The starting design is a nanobody set against the four-helix bundle copper-binding protein of Persephonella sp. Residues are numbered sequentially along each chain, without an antibody numbering scheme.

Target: MSKKLKFGLINLIFFKLSFAQSISELQIKYQKLACKILEKSYQTCFEASQRLNIFKDSDGCNELSLEILSATVEEYKKTDKAFMELAKRASIVCFKACMGDDEVLNNIRNECNTR

Starting nanobody: EVQLVESGGGLVQPGGSLRLSCAASGVSFSRSIVGWFRQAPGKGREFVATHLGGSSGGRTNYADSVKGRFTISRDNAGNSVYLQMNSLRAEDTAVYYCLFLRLPIGPTDPKSAYWGQGTQVTVSS

Computed backbone of the complex, before any changes:
């Protein structure tokens, strides 16, 4: 195997490893953003319902959750499929927090802290 | 920095009317719950009225004790929220606080709720 061929193979392997590290870093950044969005959605909707007593029933909590969906989309100006699924999940977290579901926060923190 | 300034409180006879105003700076009302809470002497703050902004068409919520007598409205262009209080009763006597609750999914501010300094409403014969 010539030195030029071995050197080309080494550079190709290094390029693949560097590319894989860049993808991993992007996935980590996305996961951190997703976790912040979900935790903030929980905190906002828990505050509105459980602490401030603004919303009394599932109809009010549903309307609040739809506003969280809209606010998330407007805040980040993103419409790709993965982000829209995240915004929908934030809306669901909001609804559960509004209805007094304490378990949803624990689930979010377990998912986010173990990654 | 978010600042909320209430005005329009005062002394009024039972059956009278007042209009409270709250002007906000450092924030946009377009993505927020805005509203009014009140605190009578020796009691906790109680919910009065809120206006849920954004895409929902501006849903309003009222405490049962004020339905039909109080009307909340907002002016997003002027960053202001109002409470029209009609048919005032002695039990409406309280300090009224403007509330701004962010609907934030933005990461930078840990606060969800901001309060004004309060404006006194006294309903007395």
């Amino acid at each position: 195997m010539s030195k030029k061929l071995k050197f080309g193979l080494i550079n190709l392997i290094f390029f693949k490893l560097s590319f894989a590290q860049s993808i991993s870093e992007l996935q980590i950044k996305y996961q951190k953003l997703a976790c912040k969005i979900l935790e903030k959605s929980y905190q906002t909707c828990f505050e509105a319902s459980q602490r401030l007593n603004i919303f009394k029933d599932s109809d009010g909590c549903n309307e609040l959750s739809l506003e969280i969906l809209s606010a998330t989309v407007e805040e980040y100006k993103k419409t790709d499929k993965a982000f829209m699924e995240l915004a929908k999940r934030a809306s669901i977290v909001c609804f559960k927090a509004c209805m007094g579901d304490d378990e949803v926060l624990n689930n979010i923190r377990n998912e986010c802290n173990t990654r | 920095e978010v600042q909320l300034v209430e005005s329009g409180g005062g002394l009024v006879q039972p059956g009278g009317s007042l209009r409270l105003s709250c002007a906000a700076s450092g924030v946009s009302f377009s993505r927020s719950i805005v509203g009014w809470f009140r605190q009578a002497p020796g009691k906790g703050r109680e919910f009065v009225a809120t206006h849920l902004g954004g895409s929902s068409g501006g849903r309003t919520n009222y405490a049962d004790s004020v339905k039909g007598r109080f009307t909340i409205s907002r002016d997003n262009a002027g960053n202001s929220v109002y409470l029209q209080m009609n048919s005032l009763r002695a039990e409406d006597t309280a300090v009224y606080y403007c509330l701004f609750l962010r609907l934030p999914i933005g990461p930078t501010d840990p606060k969800s709720a901001y309060w004004g300094q309060g404006t006194q409403v006294t309903v007395s014969s």

The nanobody's CDR3 lies across the target's helices, from K36 and K40 to I68, T72 and Y76. CDR2 rests on target residues G60, E63, L64 and E67, while CDR1 reaches F55 and E74. Framework residues F37, F47 and W115 cover the target's L52 and I54, where a helix gives way to a loop.

All structures and changes in binding described here are predictions, not measurements. Each round modifies the incumbent, the best design so far, and is compared with it. Substitutions are always in the binder.

## Round 1: position 59

What does R59G do in CDR2, where the arginine lies against target G60 and E63? It is predicted to impair binding. Glycine makes a backbone hydrogen bond to E63, but this probably cannot replace the surface that a long side chain covers.

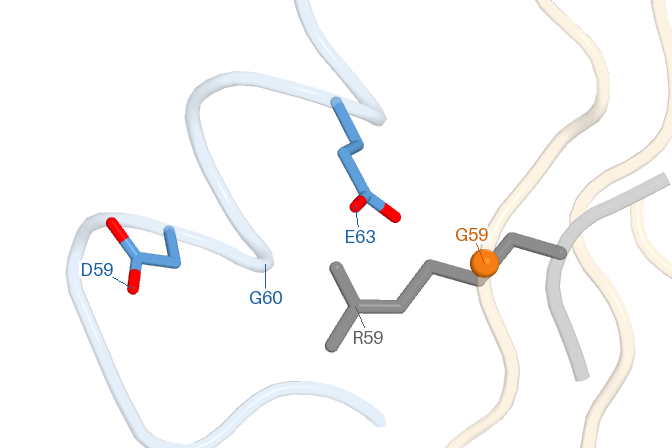
R59G near target D59, G60 and E63, with the old side chain gray, the new one orange and target residues blue. In every panel, a dashed line is a polar contact in that particular model; the text counts only contacts that most of the models share.

## Round 2: positions 50, 55, 103 and 109

How do T50S, S55R, L103F and D109E fare together? T50 touches target I54, S55 grazes E67 and S70, L103 meets I68, and D109 has a backbone hydrogen bond to K40.

The predicted effect is negative. F103 spreads over target T44, A48, L64 and I68, but E109 has no steady partner, S50 moves to L52, and binder F37 loses both L52 and I54. Disturbing that hydrophobic patch may outweigh the added packing.

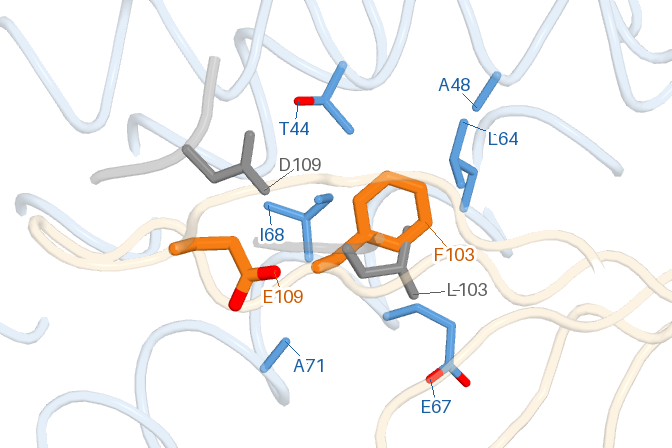
L103F and D109E, with target T44, A48, L64 and I68.

## Round 3: positions 50, 52, 99 and 110

What follows from T50N, L52A, L99I and P110Y? Binder L52 rests on target E63, L64 and E67, and T50 on I54. L99 only brushes target L52 and I54, as P110 does K40.

The set is computed to be unfavorable. N50 hydrogen-bonds to the target's I54 backbone and I99 meets its L52, but A52 hardly reaches the target and binder F47 leaves I54. Lost hydrophobic cover is a plausible cause, though no substitution is isolated.

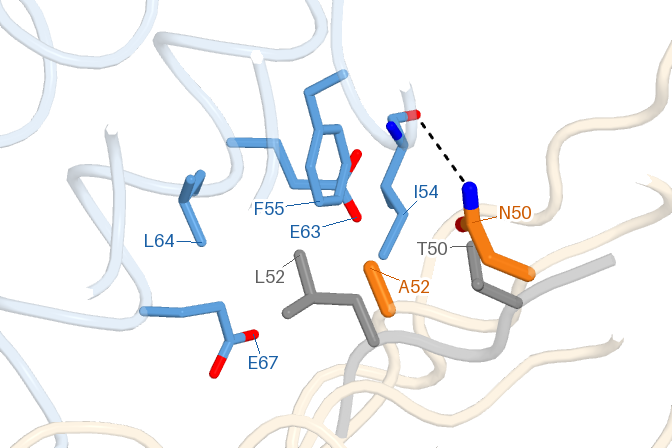
L52A and T50N near target I54, E63, L64 and E67.

## Round 4: positions 31, 55, 59 and 109

What happens with R31N, S55T, R59D and D109S? R31 lies on target E74, S55 skims E67 and S70, R59 covers G60 and E63, and D109's backbone bonds to K40.

The predicted effect is strongly negative, and the complex cannot be modelled with confidence. One possible reason is that removing both arginines and adding an aspartate suits this acidic face poorly.

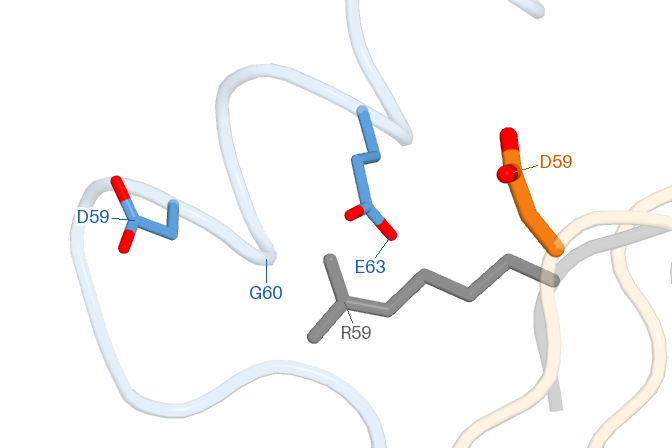
R59D beside target D59, G60 and E63.

## Round 5: positions 55, 56, 107 and 110

Where do S55G, S56Q, P107S and P110I lead? Both serines lightly touch target E67, while P107 sits on K36 and P110 grazes K40.

They are predicted to impair binding. I110 gains a backbone hydrogen bond to K40, but S107 scarcely reaches K36, and G55 and Q56 have no lasting contacts. Removing the prolines may also loosen CDR3.

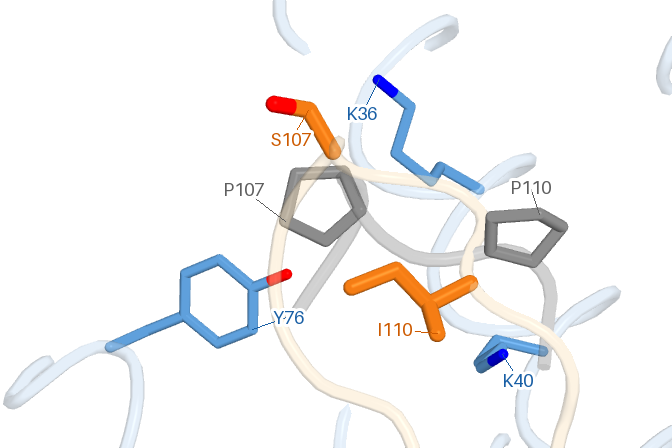
P107S and P110I near target K36, K40 and Y76.

## Round 6: position 31

How does R31I affect CDR1, where arginine leans on target E74? The substitution is computed to be unfavorable. Isoleucine settles on target A71 instead, and likely makes a poor neighbor for the surrounding glutamates because its side chain cannot hydrogen-bond.

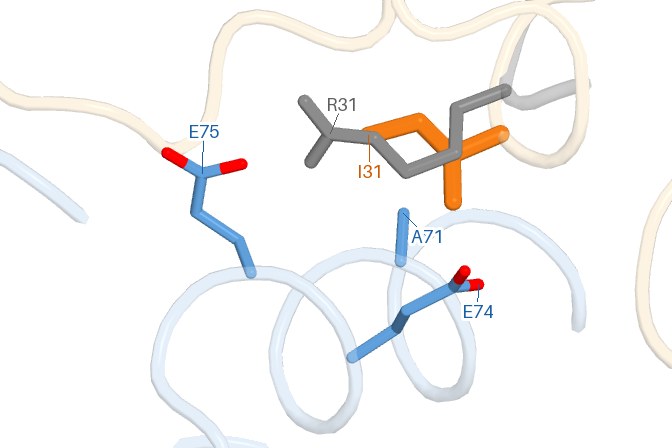
R31I with target A71, E74 and E75.

## Round 7: position 105

What does I105L change, given that isoleucine touches target T72 and Y76 and bonds to Y76 through its backbone? The predicted effect is neutral. Leucine rests against target K40 instead, apparently an even trade between similar hydrophobic side chains.

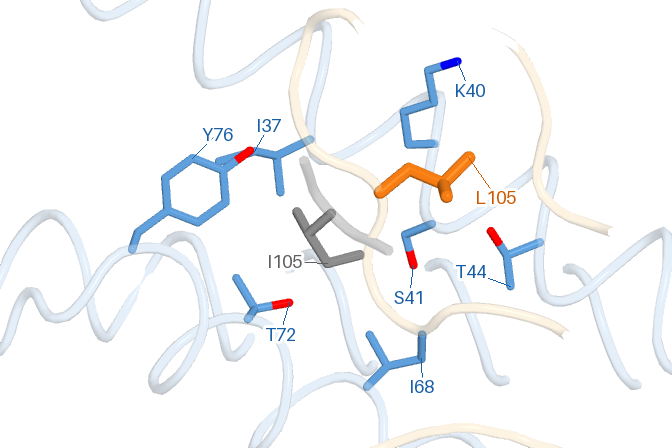
I105L among target K40, T72 and Y76.

## Round 8: position 33

And I33L, where isoleucine meets target F55? Predicted binding is essentially unchanged. Leucine keeps that contact, suggesting that either branching pattern suits the aromatic ring.

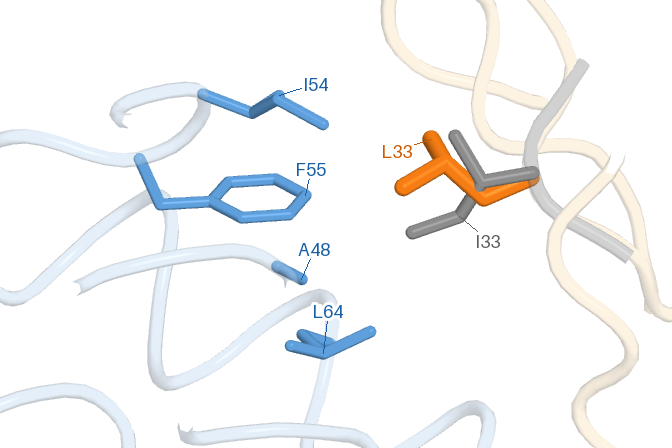
I33L next to target I54 and F55.

## Round 9: position 99

What comes of L99K, at a leucine just within reach of target L52 and I54? It is predicted to impair binding. Lysine presses on target L52 and hydrogen bonds appear elsewhere, but binder F37 and F47 lose I54, and W115 loses L52. The charge probably disrupts this hydrophobic cluster.

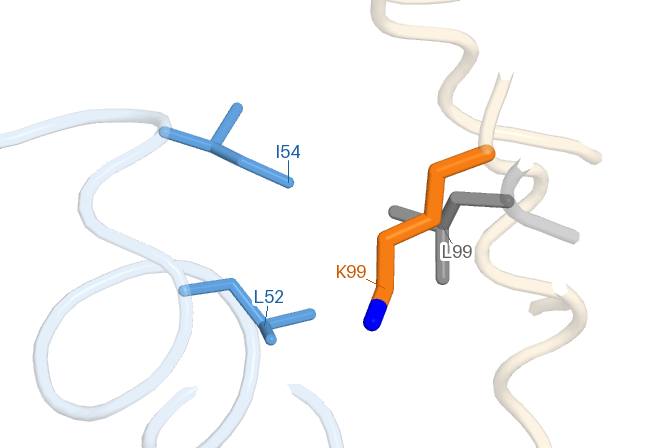
L99K beside target L52 and I54.

## Round 10: position 56

How does S56Y fare, replacing a serine that grazes target E67? The predicted effect is negative. Tyrosine reaches target L66, while binder L52 loses its contact with target L64. The ring may pull CDR2 out of a better seat.

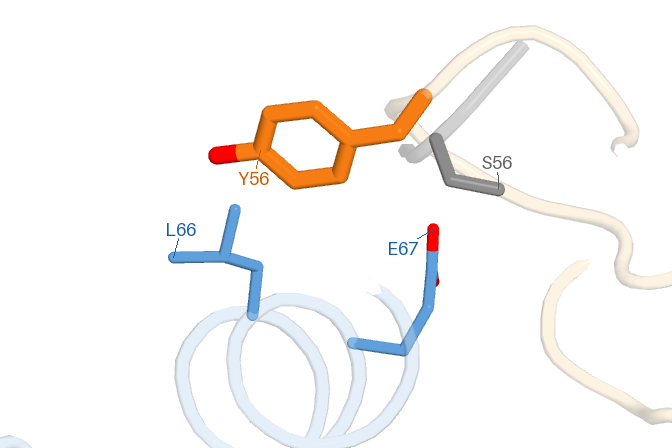
S56Y with target L66 and E67.

## Round 11: positions 33, 53, 56 and 101

What do I33V, G53K, S56R and L101G do together? I33 touches target F55 and L101 touches A48, while G53 and S56 sit at the edge of E67.

The combination is computed to be highly unfavorable, leaving no reliable model of the complex. Shrinking hydrophobic anchors or crowding CDR2 could each be responsible.

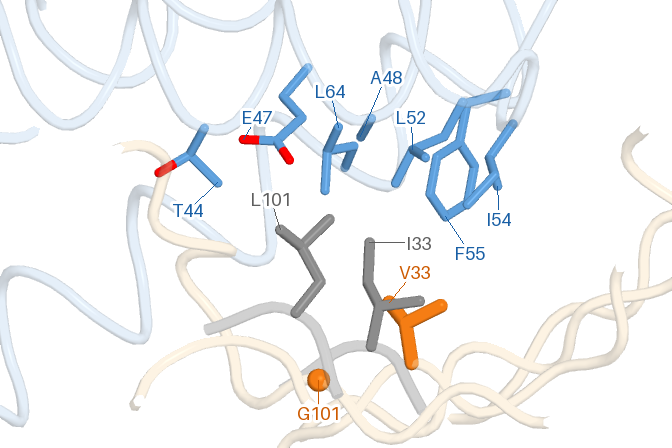
I33V and L101G with target A48, L52, I54 and F55.

## Round 12: position 31

What does R31H make of the site where arginine rests on target E74? It is predicted to improve binding and becomes the incumbent. Histidine hydrogen-bonds to target E67 and E74 while lying against S70 and A71, and binder L103 picks up L64. The compact polar ring seems to combine close packing with the hydrogen bonding that isoleucine lacks.

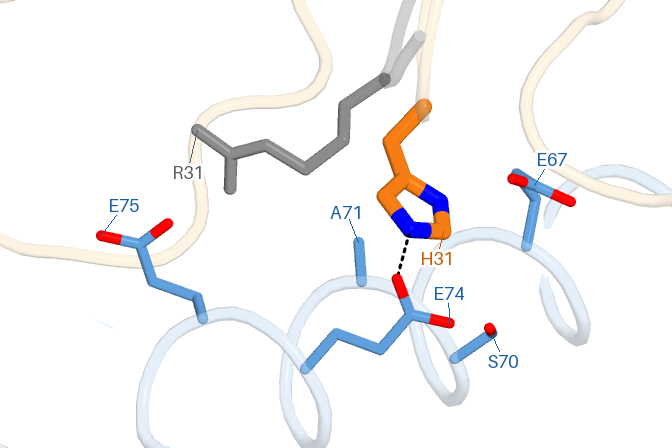
R31H among target E67, S70, A71 and E74.

## Round 13: positions 33, 55, 106 and 107

How do I33E, S55P, G106S and P107D play out? I33 contacts target F55, and P107 contacts L33 and K36. S55 and G106 merely skim E67 and Y76, respectively.

They are predicted to impair binding severely. E33 nearly loses target F55, D107 keeps only K36, and binder R59 switches its salt bridge from E63 to D57. A charge beside the hydrophobic target loop is a likely contributor, though its share is unknown.

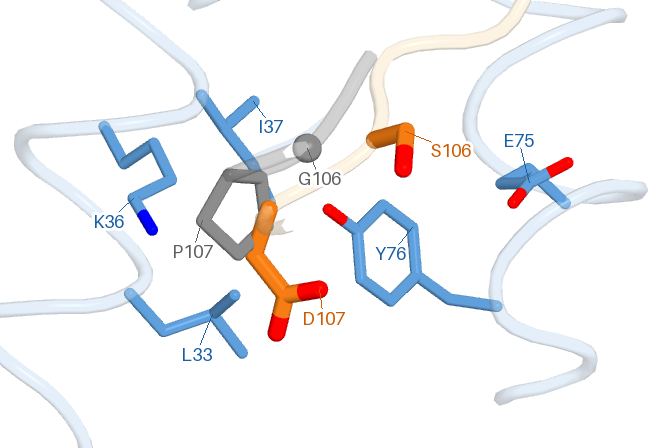
P107D and G106S with target L33, K36, E75 and Y76.

## Round 14: position 104

What is the effect of P104S, where proline sits on target K40 and T44? It is computed to be favorable and is carried forward. Serine itself only brushes target A71 and E75, but neighboring I105 gains I37 and S41. A freer backbone may let that hydrophobic side chain settle between the helices.

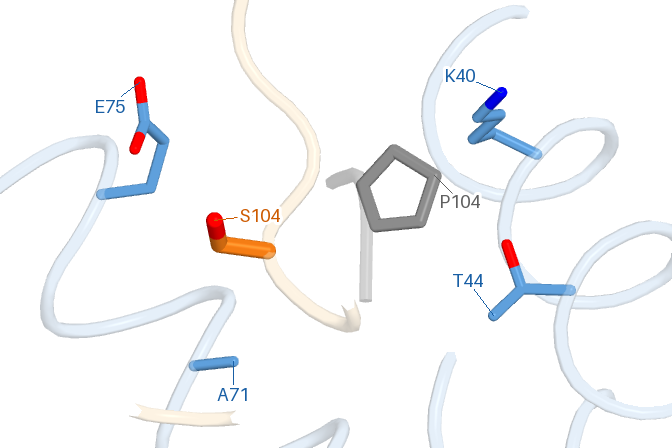
P104S with target K40, T44, A71 and E75.

## Round 15: positions 101, 105, 106 and 112

What about L101F, I105L, G106D and S112N? L101 touches target A48, and I105 lies on I37, K40 and S41 with a backbone bond to Y76. G106 grazes E75 and Y76, and S112 grazes K40 and T44.

The predicted effect is positive, and all four enter the incumbent. F101 covers target T44, E47, A48 and L52, L105 adds I68 and T72, and N112 hydrogen-bonds to K40 and T44. Binder S104 now bonds to E75, although D106 puts a like charge near that glutamate. Broader packing and new hydrogen bonds probably explain the gain, but no single substitution can claim it.

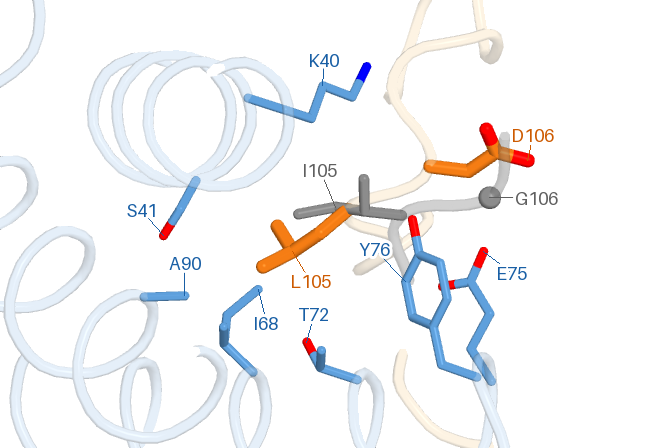
I105L and G106D with target K40, S41, I68, T72, E75 and Y76.

## Round 16: positions 33, 54, 105 and 109

What results from I33T, G54S, L105Y and D109E? I33 covers target I54 and F55, G54 skims E67, L105 nestles among I37, K40, S41, I68 and T72, and D109's backbone bonds to K40.

The predicted effect is sharply negative. The binder shifts, with Y105 reaching target A90 and S91, S54 bonding to E67 and E109 pairing with K6. Meanwhile binder positions 33, 37 and 47 all lose target I54. Tyrosine's bulk or threonine's polarity may drive the displacement.

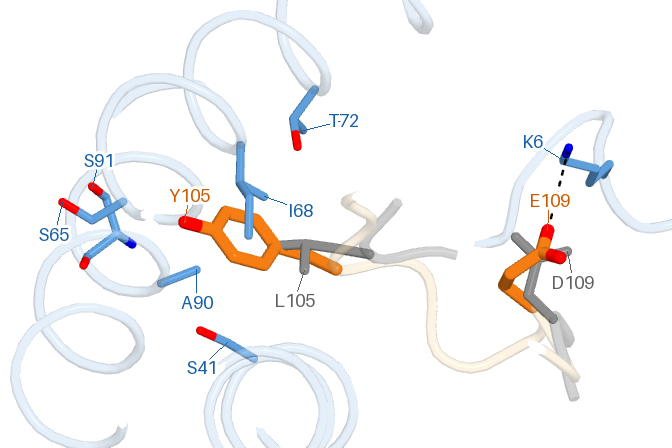
L105Y and D109E with target K6, I68, T72, A90 and S91.

## Round 17: position 59

What does R59M do, now that arginine both covers target G60 and E63 and forms a salt bridge with E63? The computed effect is negligible, so arginine stays. Methionine keeps the packing without the salt bridge. Together with the glycine result, this suggests that reach matters more here than positive charge.

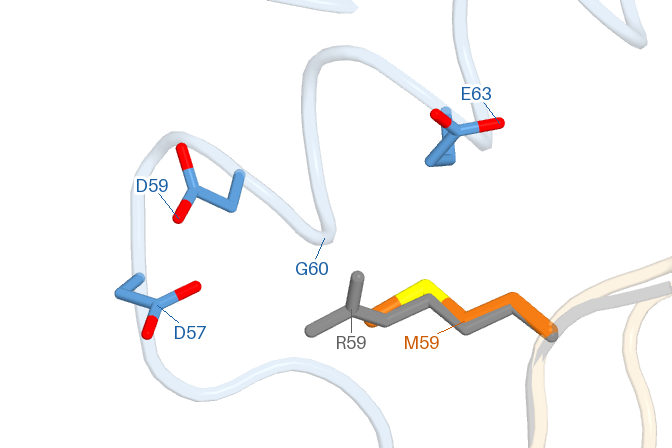
R59M near target D57, G60 and E63.

## Round 18: position 101

How does F101D compare with a ring spanning target T44, E47, A48 and L52? It is computed to be unfavorable. Aspartate forms a salt bridge with target R51 but gives up that packing, and binder I33 leaves I54 and F55. An ion pair appears to be poor compensation for hydrophobic cover.

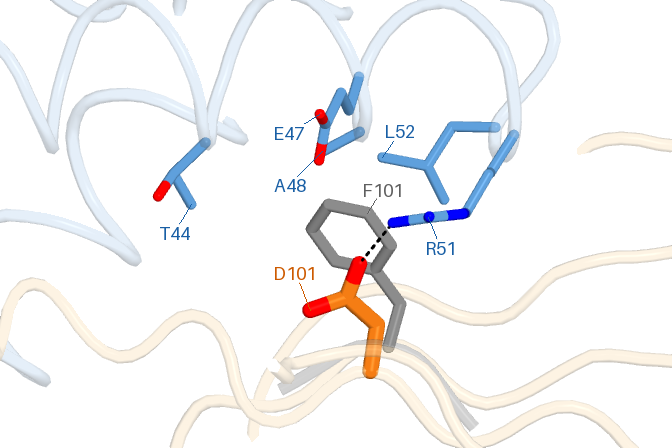
F101D with target T44, E47, A48, R51 and L52.

## Round 19: position 109

What does D109E do alone, at a residue hydrogen-bonded to target K40 through its backbone? Predicted binding holds steady, and the incumbent remains. The bond persists, presumably because it does not depend on side-chain length.

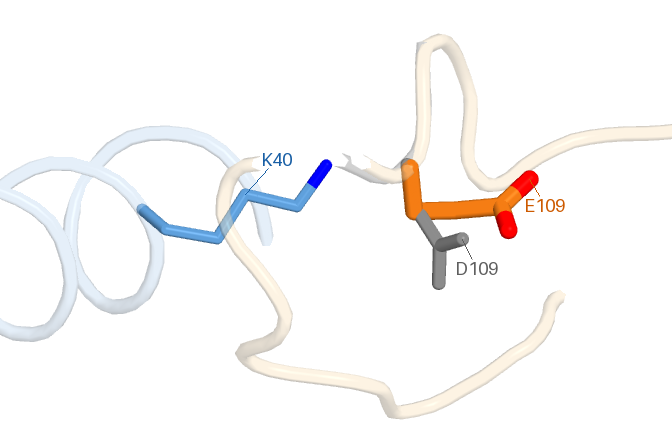
D109E beside target K40.

## The resulting design

The best design is the one from round 15, carrying R31H, L101F, P104S, I105L, G106D and S112N. Its interface is modelled with confidence, and it is predicted to bind far better than the start.

Final nanobody: EVQLVESGGGLVQPGGSLRLSCAASGVSFSHSIVGWFRQAPGKGREFVATHLGGSSGGRTNYADSVKGRFTISRDNAGNSVYLQMNSLRAEDTAVYYCLFFRLSLDPTDPKNAYWGQGTQVTVSS

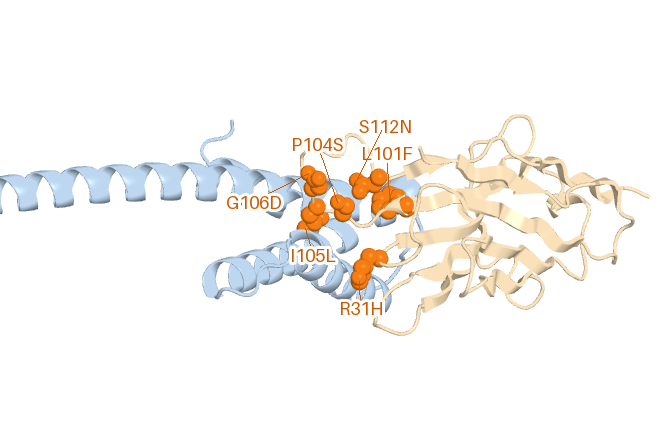
The final complex, with the target pale blue, the binder pale orange and side chains that differ from the start as orange spheres.

The predictions favor hydrophobic cover for target L52, I54 and F55, supplied by binder I33, F37, F47 and W115 with help from T50. On the helices, they favor a large nonpolar residue at binder 101, leucines at 52 and 103, and leucine or isoleucine at 105, with serine in place of proline just before it. Position 59 does best with a long side chain, which need not be charged.

The favored polar contacts come from binder H31 to target E67 and E74, S104 to E75, and N112 to K40 and T44, alongside backbone bonds from binder 105 and 109. The models argue against lysine at binder 99, aspartate at 101, isoleucine at 31, glycine at 59 and tyrosine at 56. More broadly, they disfavor new contacts that come at the cost of the binder's hold on the target's hydrophobic patch.